How does a small protein grip a surface that mixes oily side chains, aromatic rings and acidic groups? Each offers a different kind of contact, and each exacts a price when water is stripped away without a suitable replacement. The surface here belongs to a HalOD1 output domain-containing protein, and its partner is a helical minibinder of 94 residues.

Target sequence: MCTQSHAAGDETGYDPTTGTYHATFEPTAPDDSVVVAIVTAVATATNRSVTALEPLYWTVDAESLAVLLASSPTDPIEVAFTYEDCRVTVSSHGTVVVDPSE

Starting binder: SLRERAEEIVEEAEETIKRAKEVVKELEKGEDDMPIKLSILMVYIKRLLRAIEELEEAIENGLEEFKEDVEEIKEKKKELEKAHEKNVERYKNQ

Computed backbone of the complex, before any changes:
Amino acid sequence: MCTQSHAAGDETGYDPTTGTYHATFEPTAPDDSVVVAIVTAVATATNRSVTALEPLYWTVDAESLAVLLASSPTDPIEVAFTYEDCRVTVSSHGTVVVDPSE
Amino acid sequence: SLRERAEEIVEEAEETIKRAKEVVKELEKGEDDMPIKLSILMVYIKRLLRAIEELEEAIENGLEEFKEDVEEIKEKKKELEKAHEKNVERYKNQ
């Protein structure tokens, strides 16, 4: 049995059905865990060290992203962008989905 | 009230400054997660900018007692920006 990391919760890992990597974060947390969730998920998806990735803020305004995702909308919000050649989708429910295929 | 919201913004900015200073200390100790720390620090710097903008609007609406708070937050933000720039240069030179 593979031992899974518990750092970002139980939802960190690979989904073979979709070929994507998943992480969670708390959208309203004051420590802005969305940055950690995105960067670590992309590092996992690309099999790279976090130190090898460019800072997220070079790709997207992470403060504005965090504000939008924490706004508690009636309908869920998803934001998608390309970071380190991965398609990243983040949601107001605290999920990160990384698709490394392109 | 407007005054109560302005007081809340000042308290939130002070906490943000405290957290940002801890991130700067973490950046100076380790390099394994510099891209994450640089991004988090930038988030905090932009949060301080947003706080300044809201407080300046409150001051224009008559709450001039917050002028010193705004200047203090601006000074701390500038210190954090310098620290951020220094650590970006370190990162680029790795």
């Amino acid at each position: 049995m593979c031992t899974q990391s518990h750092a970002a919760g139980d939802e960190t890992g690979y989904d073979p059905t979709t070929g994507t990597y998943h992480a969670t974060f708390e959208p309203t947390a004051p420590d802005d865990s969305v940055v950690v969730a995105i960067v670590t998920a992309v590092a996992t998806a690309t099999n790279r060290s976090v130190t090898a990735l460019e800072p997220l803020y070079w790709t997207v305004d992470a403060e504005s992203l965090a504000v939008l995702l924490a706004s508690s909308p009636t309908d869920p919000i998803e934001v998608a962008f390309t970071y380190e050649d991965c398609r990243v989708t983040v949601s107001s429910h605290g999920t990160v989905v990384v698709d490394p295929s392109e | 009230s407007l005054r109560e919201r302005a007081e809340e913004i000042v308290e939130e900015a002070e906490e943000t400054i405290k957290r940002a200073k801890e991130v700067v200390k973490e950046l100076e100790k380790g390099e394994d997660d510099m891209p994450i720390k640089l991004s988090i620090l930038m988030v905090y710097i932009k949060r301080l900018l947003r706080a300044i903008e809201e407080l300046e609007e409150a001051i224009e609406n008559g709450l001039e007692e917050f002028k010193e708070d705004v200047e203090e937050i601006k000074e701390k933000k500038k210190e954090l920006e310098k620290a951020h720039e220094k650590n970006v240069e370190r990162y680029k030179n790795q």

All structures and binding effects described here are inferred by computation, not observed in experiments. Each round makes one or more mutations in the parent, the best binder so far, and is judged against it.

What does p.Leu38Arg do to the binder's second helix, where Leu38 rests on target Pro55? The modelled interaction gets much weaker, and no reliable pose emerges. A charged group is probably a poor partner for proline's nonpolar ring. The starting design remains the parent.

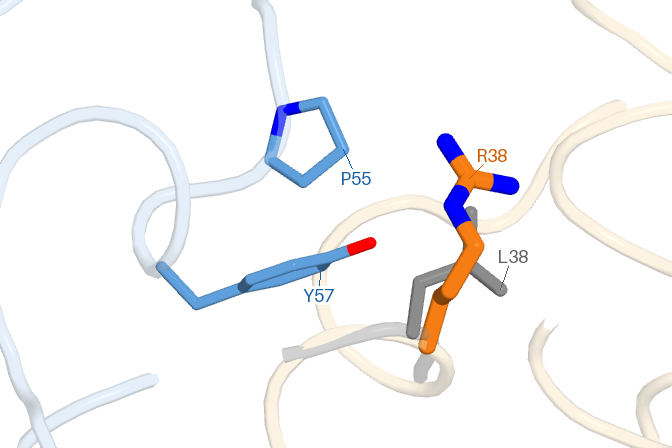
Close-up of p.Leu38Arg, overlaid on the parent's pose near target Pro55 and Tyr57, with the old side chain gray, the new one orange and target residues blue. In every panel, a dashed line is a polar contact in that particular model; some don't hold up in repeat predictions, and the text doesn't count them.

How does p.Glu31Ala + p.Lys46Arg fare, when loop residue Glu31 has no lasting target contact and Lys46 lies against target Asp61 and Glu63, forming a salt bridge with Asp61? Predicted binding is essentially unchanged, so the parent stays. Ala31 is equally uninvolved and Arg46 reproduces lysine's contacts, suggesting that either positive side chain serves. Binder Arg19 loses touch with target Pro30.

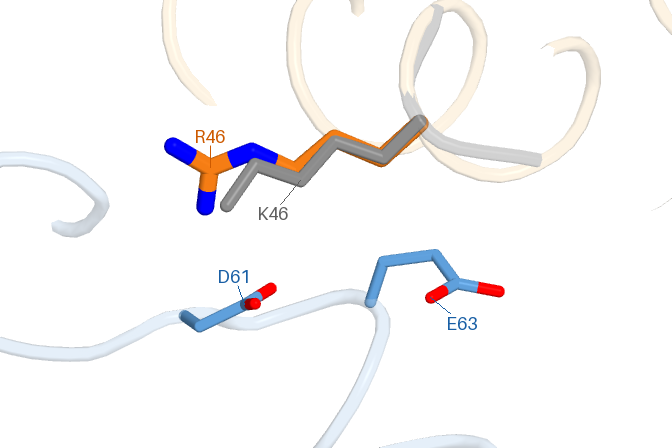
Position 46 in p.Lys46Arg, beside target Asp61 and Glu63.

Next, what comes of p.Ser39Thr + p.Tyr91Trp? Ser39 hydrogen-bonds to the target backbone at Leu56 and Tyr57; Tyr91, in the third helix, bonds to the backbone of target Leu53 and leans on Pro55 and Trp58. Predicted binding is improved, making this the parent. Thr39 keeps its hydrogen bonds and adds packing against target Val35, Leu56 and Tyr57. Trp91 gives up the Leu53 bond but covers Glu54, Pro55 and Trp58, while binder Lys46 packs less on Asp61. Extra nonpolar surface may help at either position.

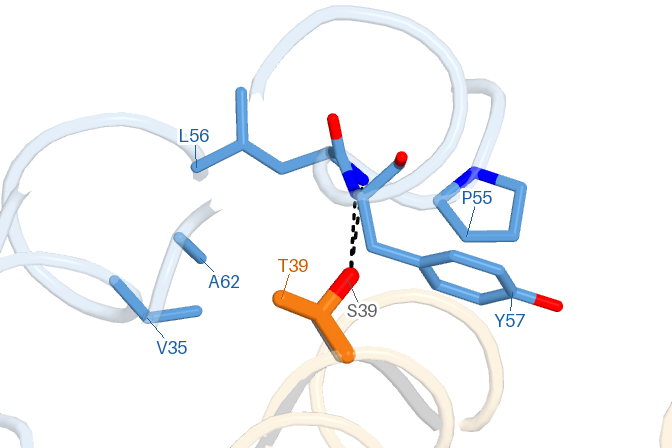
Position 39 in p.Ser39Thr, among target Val35, Pro55, Leu56, Tyr57 and Ala62.

What follows from p.Ile36Arg, where the second helix's Ile36 sits against target Val39 and Val50? Computed binding goes down sharply, and the mutation is dropped. The binder has no dependable placement, plausibly because valines cannot compensate a buried charge.

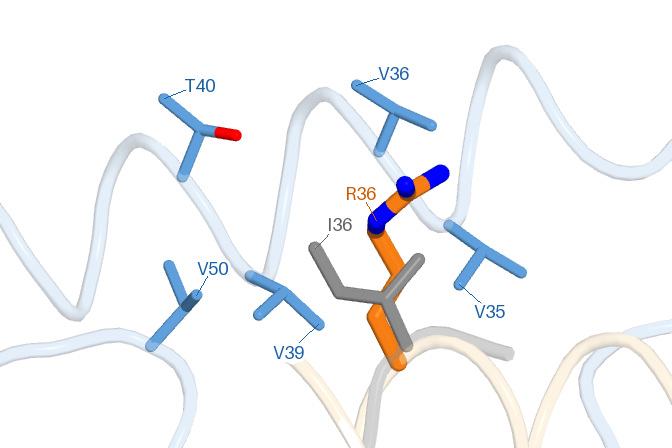
The p.Ile36Arg site, with target Val35, Val36, Val39 and Val50.

And p.Asp32Ser + p.Lys46Gly, replacing a loop aspartate that touches target Thr51 and the lysine paired with target Asp61? The pair underperforms badly in silico and is discarded. Ser32 only grazes Thr51 and Gly46 only grazes Glu63, although binder Arg47 and His84 gain contacts. The missing salt bridge and glycine's tendency to loosen helices are both suspects, as is the loop change.

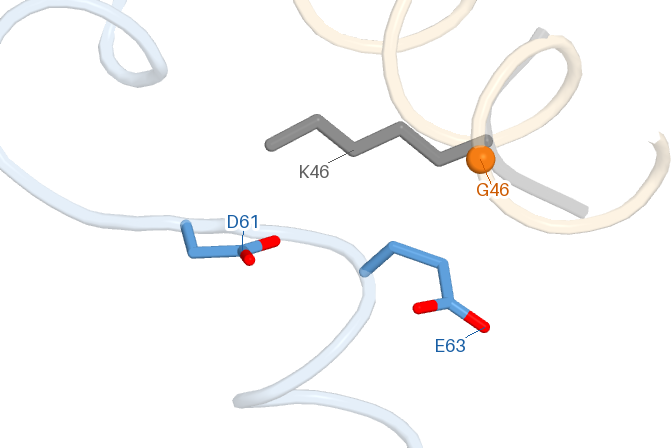
Position 46 in p.Lys46Gly, facing target Asp61 and Glu63.

What happens with p.Ile36Asp + p.Ile40Ala, given that Ile36 meets target Val39 and Val50, and Ile40 meets target Val35? Predicted binding is greatly reduced, with no credible pose, and the parent stands. Both charges have now fared poorly at position 36, consistent with a need for hydrocarbon, though shortening Ile40 may contribute.

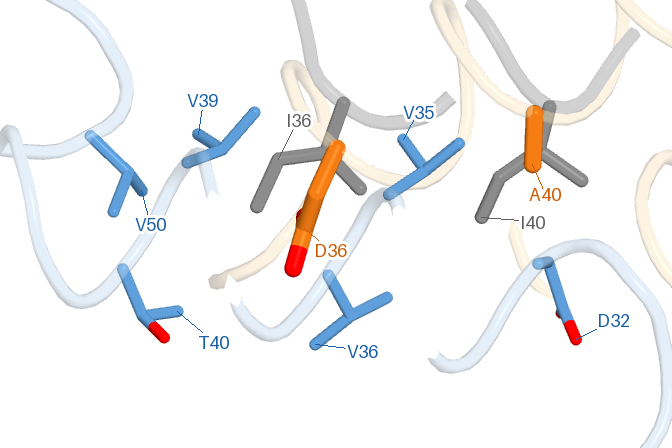
The two sites of p.Ile36Asp + p.Ile40Ala, near target Val35, Val36, Val39 and Val50.

How does the first helix respond to p.Arg19Lys, where Arg19 just brushes target Pro30 and Asp31? Computed binding holds level, and the parent is retained. Lys19 brushes Pro30 alone; so marginal a contact probably has little to gain or lose.

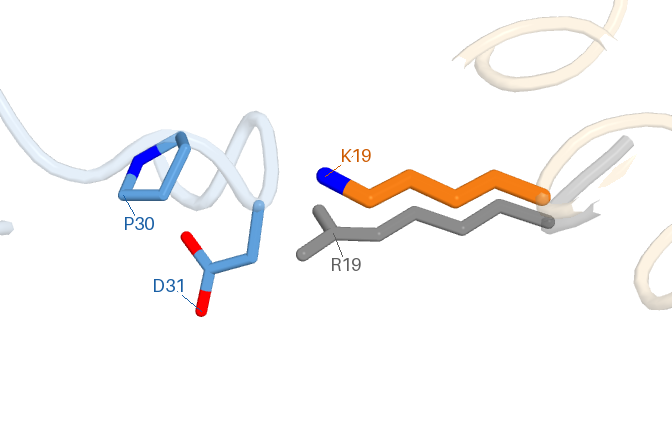
The p.Arg19Lys site, next to target Pro30 and Asp31.

What is the effect of p.Met42Phe + p.Lys92Ile, with Met42 lying on target Tyr57 and Lys92 on target Trp58? The pair is predicted to diminish binding and is set aside. Both replacements keep their aromatic partners, and binder Arg50 even gains contacts with target Glu63 and Ser64, so the contacts leave the decline unexplained.

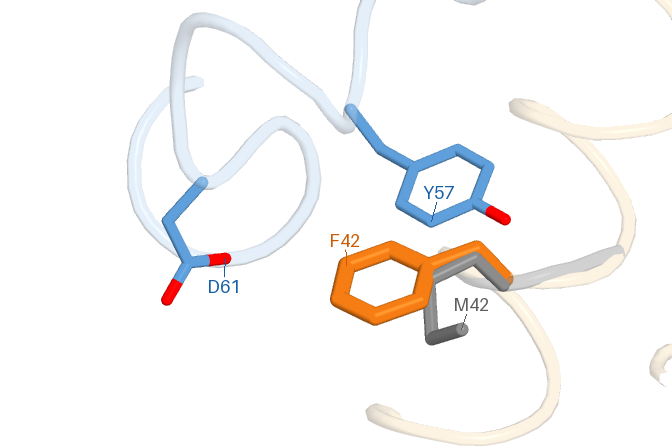
Position 42 in p.Met42Phe, with target Tyr57 and Asp61.

What does one more carbon do in p.Val43Ile, where Val43 meets target Ala62 and Glu63? The modelled interaction gets stronger, and this becomes the parent. Ile43 keeps the same partners, while binder Pro35 now reaches target Val50, binder Ile36 reaches target Val36, and binder His84 hydrogen-bonds to target Tyr57. A fuller side chain may seat the whole helix better.

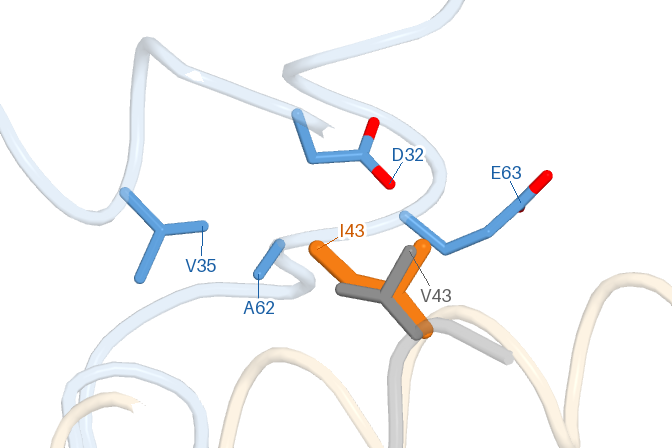
The p.Val43Ile site, among target Asp32, Val35, Ala62 and Glu63.

How about p.Pro35Ala + p.Gln94Asn? Pro35, early in the second helix, nestles against target Val50, Thr51, Leu53 and Pro55, while terminal Gln94 hardly reaches Thr51. Computed binding falls steeply, so neither mutation is kept. Ala35 only skims its neighbours, Asn94 makes no lasting contact, and binder Trp91 loses a hydrogen bond to the Thr51 backbone. Losing the snug proline ring is the likelier cause.

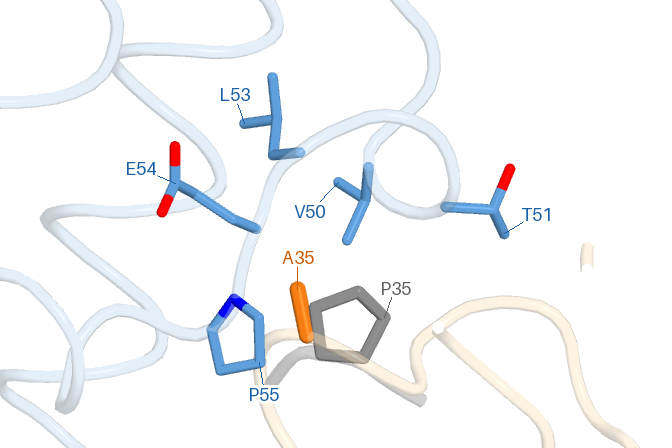
Position 35 in p.Pro35Ala, beside target Val50, Thr51, Leu53 and Pro55.

Where does p.Met42His + p.Val88Leu lead, with Met42 on target Tyr57 and the third helix's Val88 at the fringe of target Tyr57 and Trp58? It outperforms the parent in silico and takes its place. His42 still lies on Tyr57, and Leu88 adds a faint touch on target Pro55. These small contact changes do not reveal which mutation helps, or why.

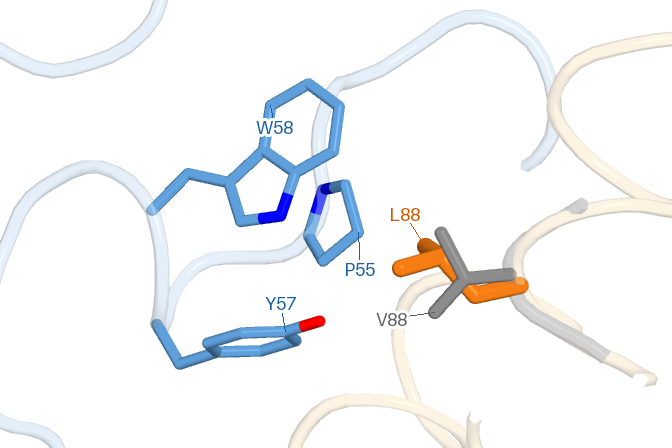
Position 88 in p.Val88Leu, near target Pro55, Tyr57 and Trp58.

What does p.Ile40Phe bring to the contact between Ile40 and target Val35? Predicted binding is reduced, and isoleucine stays. Phe40 touches more of the target, spanning Asp32, Val35 and Val36, but binder Thr39 loses its packing on target Leu56. The ring may nudge the helix out of place.

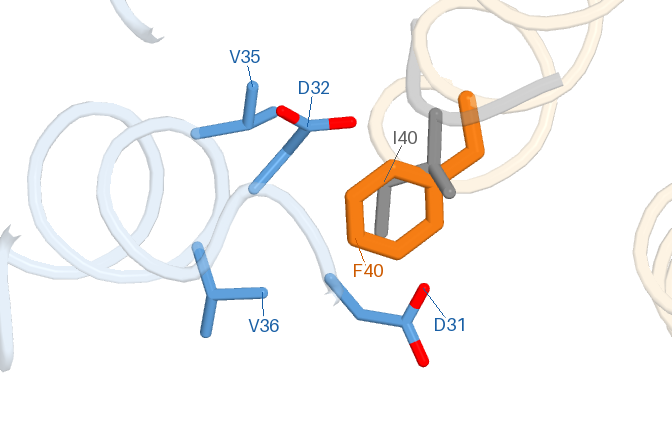
The p.Ile40Phe site, with target Asp31, Asp32, Val35 and Val36.

What results from p.Lys46Gln + p.Leu88Thr, when Lys46 pairs with target Asp61 and Leu88 lightly meets target Pro55, Tyr57 and Trp58? The modelled interaction gets weaker, leaving the parent in place. Gln46 touches Glu63 without a salt bridge, and Thr88 misses Pro55. Binder Arg19 also loses a salt bridge to target Asp31, and binder Pro35 leaves Leu53. A need for positive charge at 46 fits every variant there, though none isolates it.

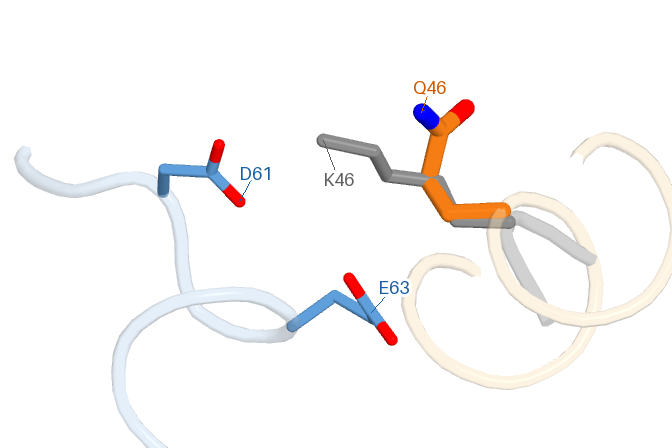
Position 46 in p.Lys46Gln, opposite target Asp61 and Glu63.

How does p.His84Tyr play out, where His84 in the third helix rests on target Tyr57? It is predicted to diminish binding greatly and is not adopted. Tyr84 both packs on and hydrogen-bonds to Tyr57, yet binder Leu38, Thr39 and Arg19 lose contacts with target Pro55, Leu56 and Asp31, respectively. The longer side chain perhaps props the interface open.

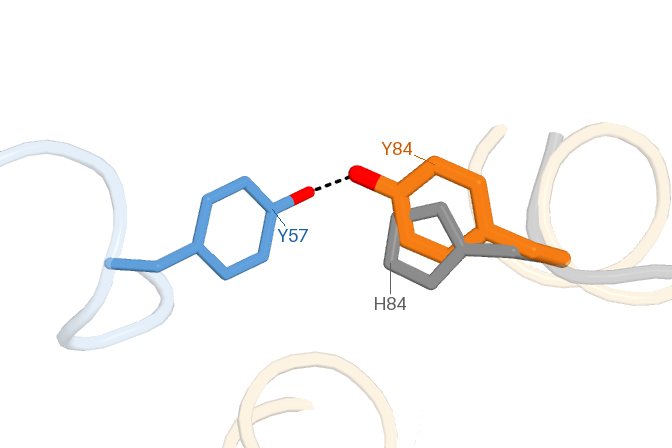
The p.His84Tyr site, beside target Tyr57.

What about p.Arg47Asn + p.Lys92Arg, given that Arg47 forms a salt bridge with target Asp32 and touches Glu63, while Lys92 lies on target Trp58? Computed binding goes down, and the parent carries on. Arg92 still meets Trp58, but Asn47 scarcely reaches target Asp31 and Glu63. Nearby packing shifts, and binder Arg19 loses its salt bridge. Removing a positive charge beside these acids is the more plausible cause.

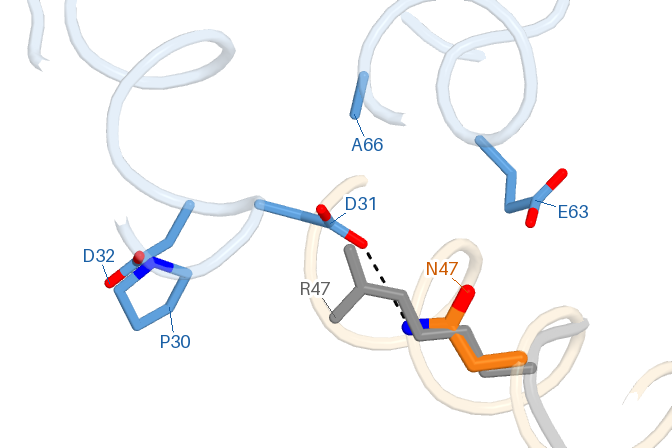
Position 47 in p.Arg47Asn, with target Asp31, Asp32, Glu63 and Ala66.

What does p.Arg19Lys + p.Pro35Phe do, now that Arg19 touches target Pro30 and pairs with Asp31, and Pro35 fits against target Val50, Thr51, Leu53 and Pro55? The variant underperforms by a wide margin in silico, has no trustworthy pose, and is rejected. Since Lys19 alone was neutral in an earlier parent, crowding by Phe35 seems the likelier explanation.

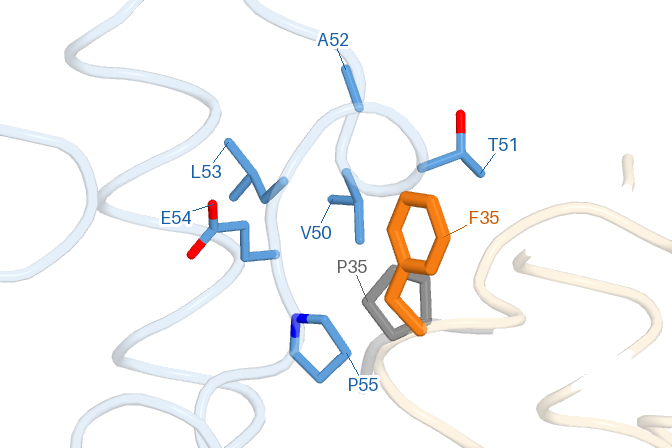
Position 35 in p.Pro35Phe, among target Val50, Thr51, Leu53 and Pro55.

How does p.Tyr44Arg fare, with the second helix's Tyr44 only skirting target Pro30, Asp31 and Asp32? Predicted binding is about the same, so the parent is kept. Arg44 forms a salt bridge with target Asp32 while binder Arg19 loses its own with Asp31, an exchange that may cancel out.

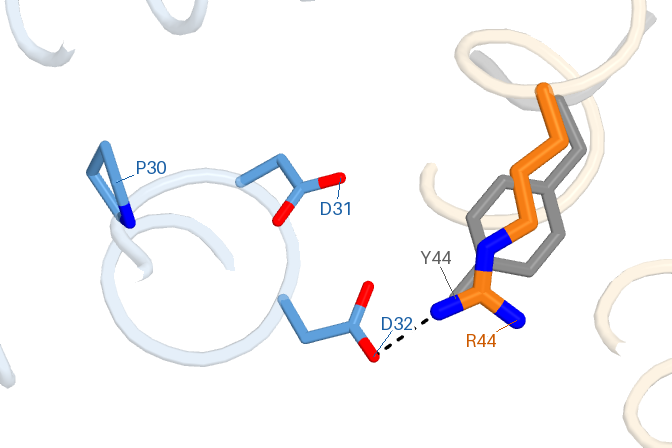
The p.Tyr44Arg site, near target Pro30, Asp31 and Asp32.

The best design overall carries p.Ser39Thr + p.Met42His + p.Val43Ile + p.Val88Leu + p.Tyr91Trp. Its predicted binding is greatly improved over the start, and its interface is modelled with confidence.

Final binder: SLRERAEEIVEEAEETIKRAKEVVKELEKGEDDMPIKLTILHIYIKRLLRAIEELEEAIENGLEEFKEDVEEIKEKKKELEKAHEKNLERWKNQ

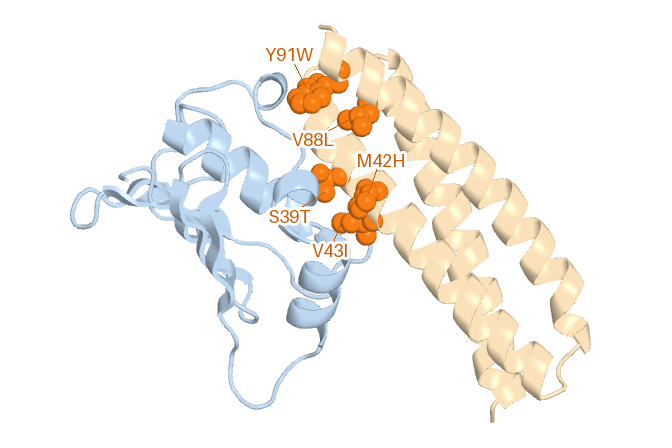
The final complex, with the target pale blue, the binder pale orange and side chains that differ from the start as orange spheres.

What, then, does this target want? The predictions favor a closely fitted nonpolar core on the binder's second helix: Pro35, Ile36, Leu38 and Ile40 against the target's valines and Pro55, and Ile43 against Ala62. Thr39 supplies both packing and hydrogen bonds to the target backbone. Binder His42 and His84 meet target Tyr57, while Trp91 and Lys92 cover target Trp58, with Leu88 close by; the gains involving positions 39, 42, 88 and 91 came only in pairs. Along the acidic edge, the models favor positive side chains at binder positions 46 and 47, facing target Asp61 and Asp32, with binder Arg50 pairing with Glu63.

They disfavor charge at 36 or 38, larger rings at 40 or 84 and, less certainly, replacing Pro35 or neutralizing 46 or 47. An added contact is no guarantee of better predicted binding, particularly when others are lost to make room for it.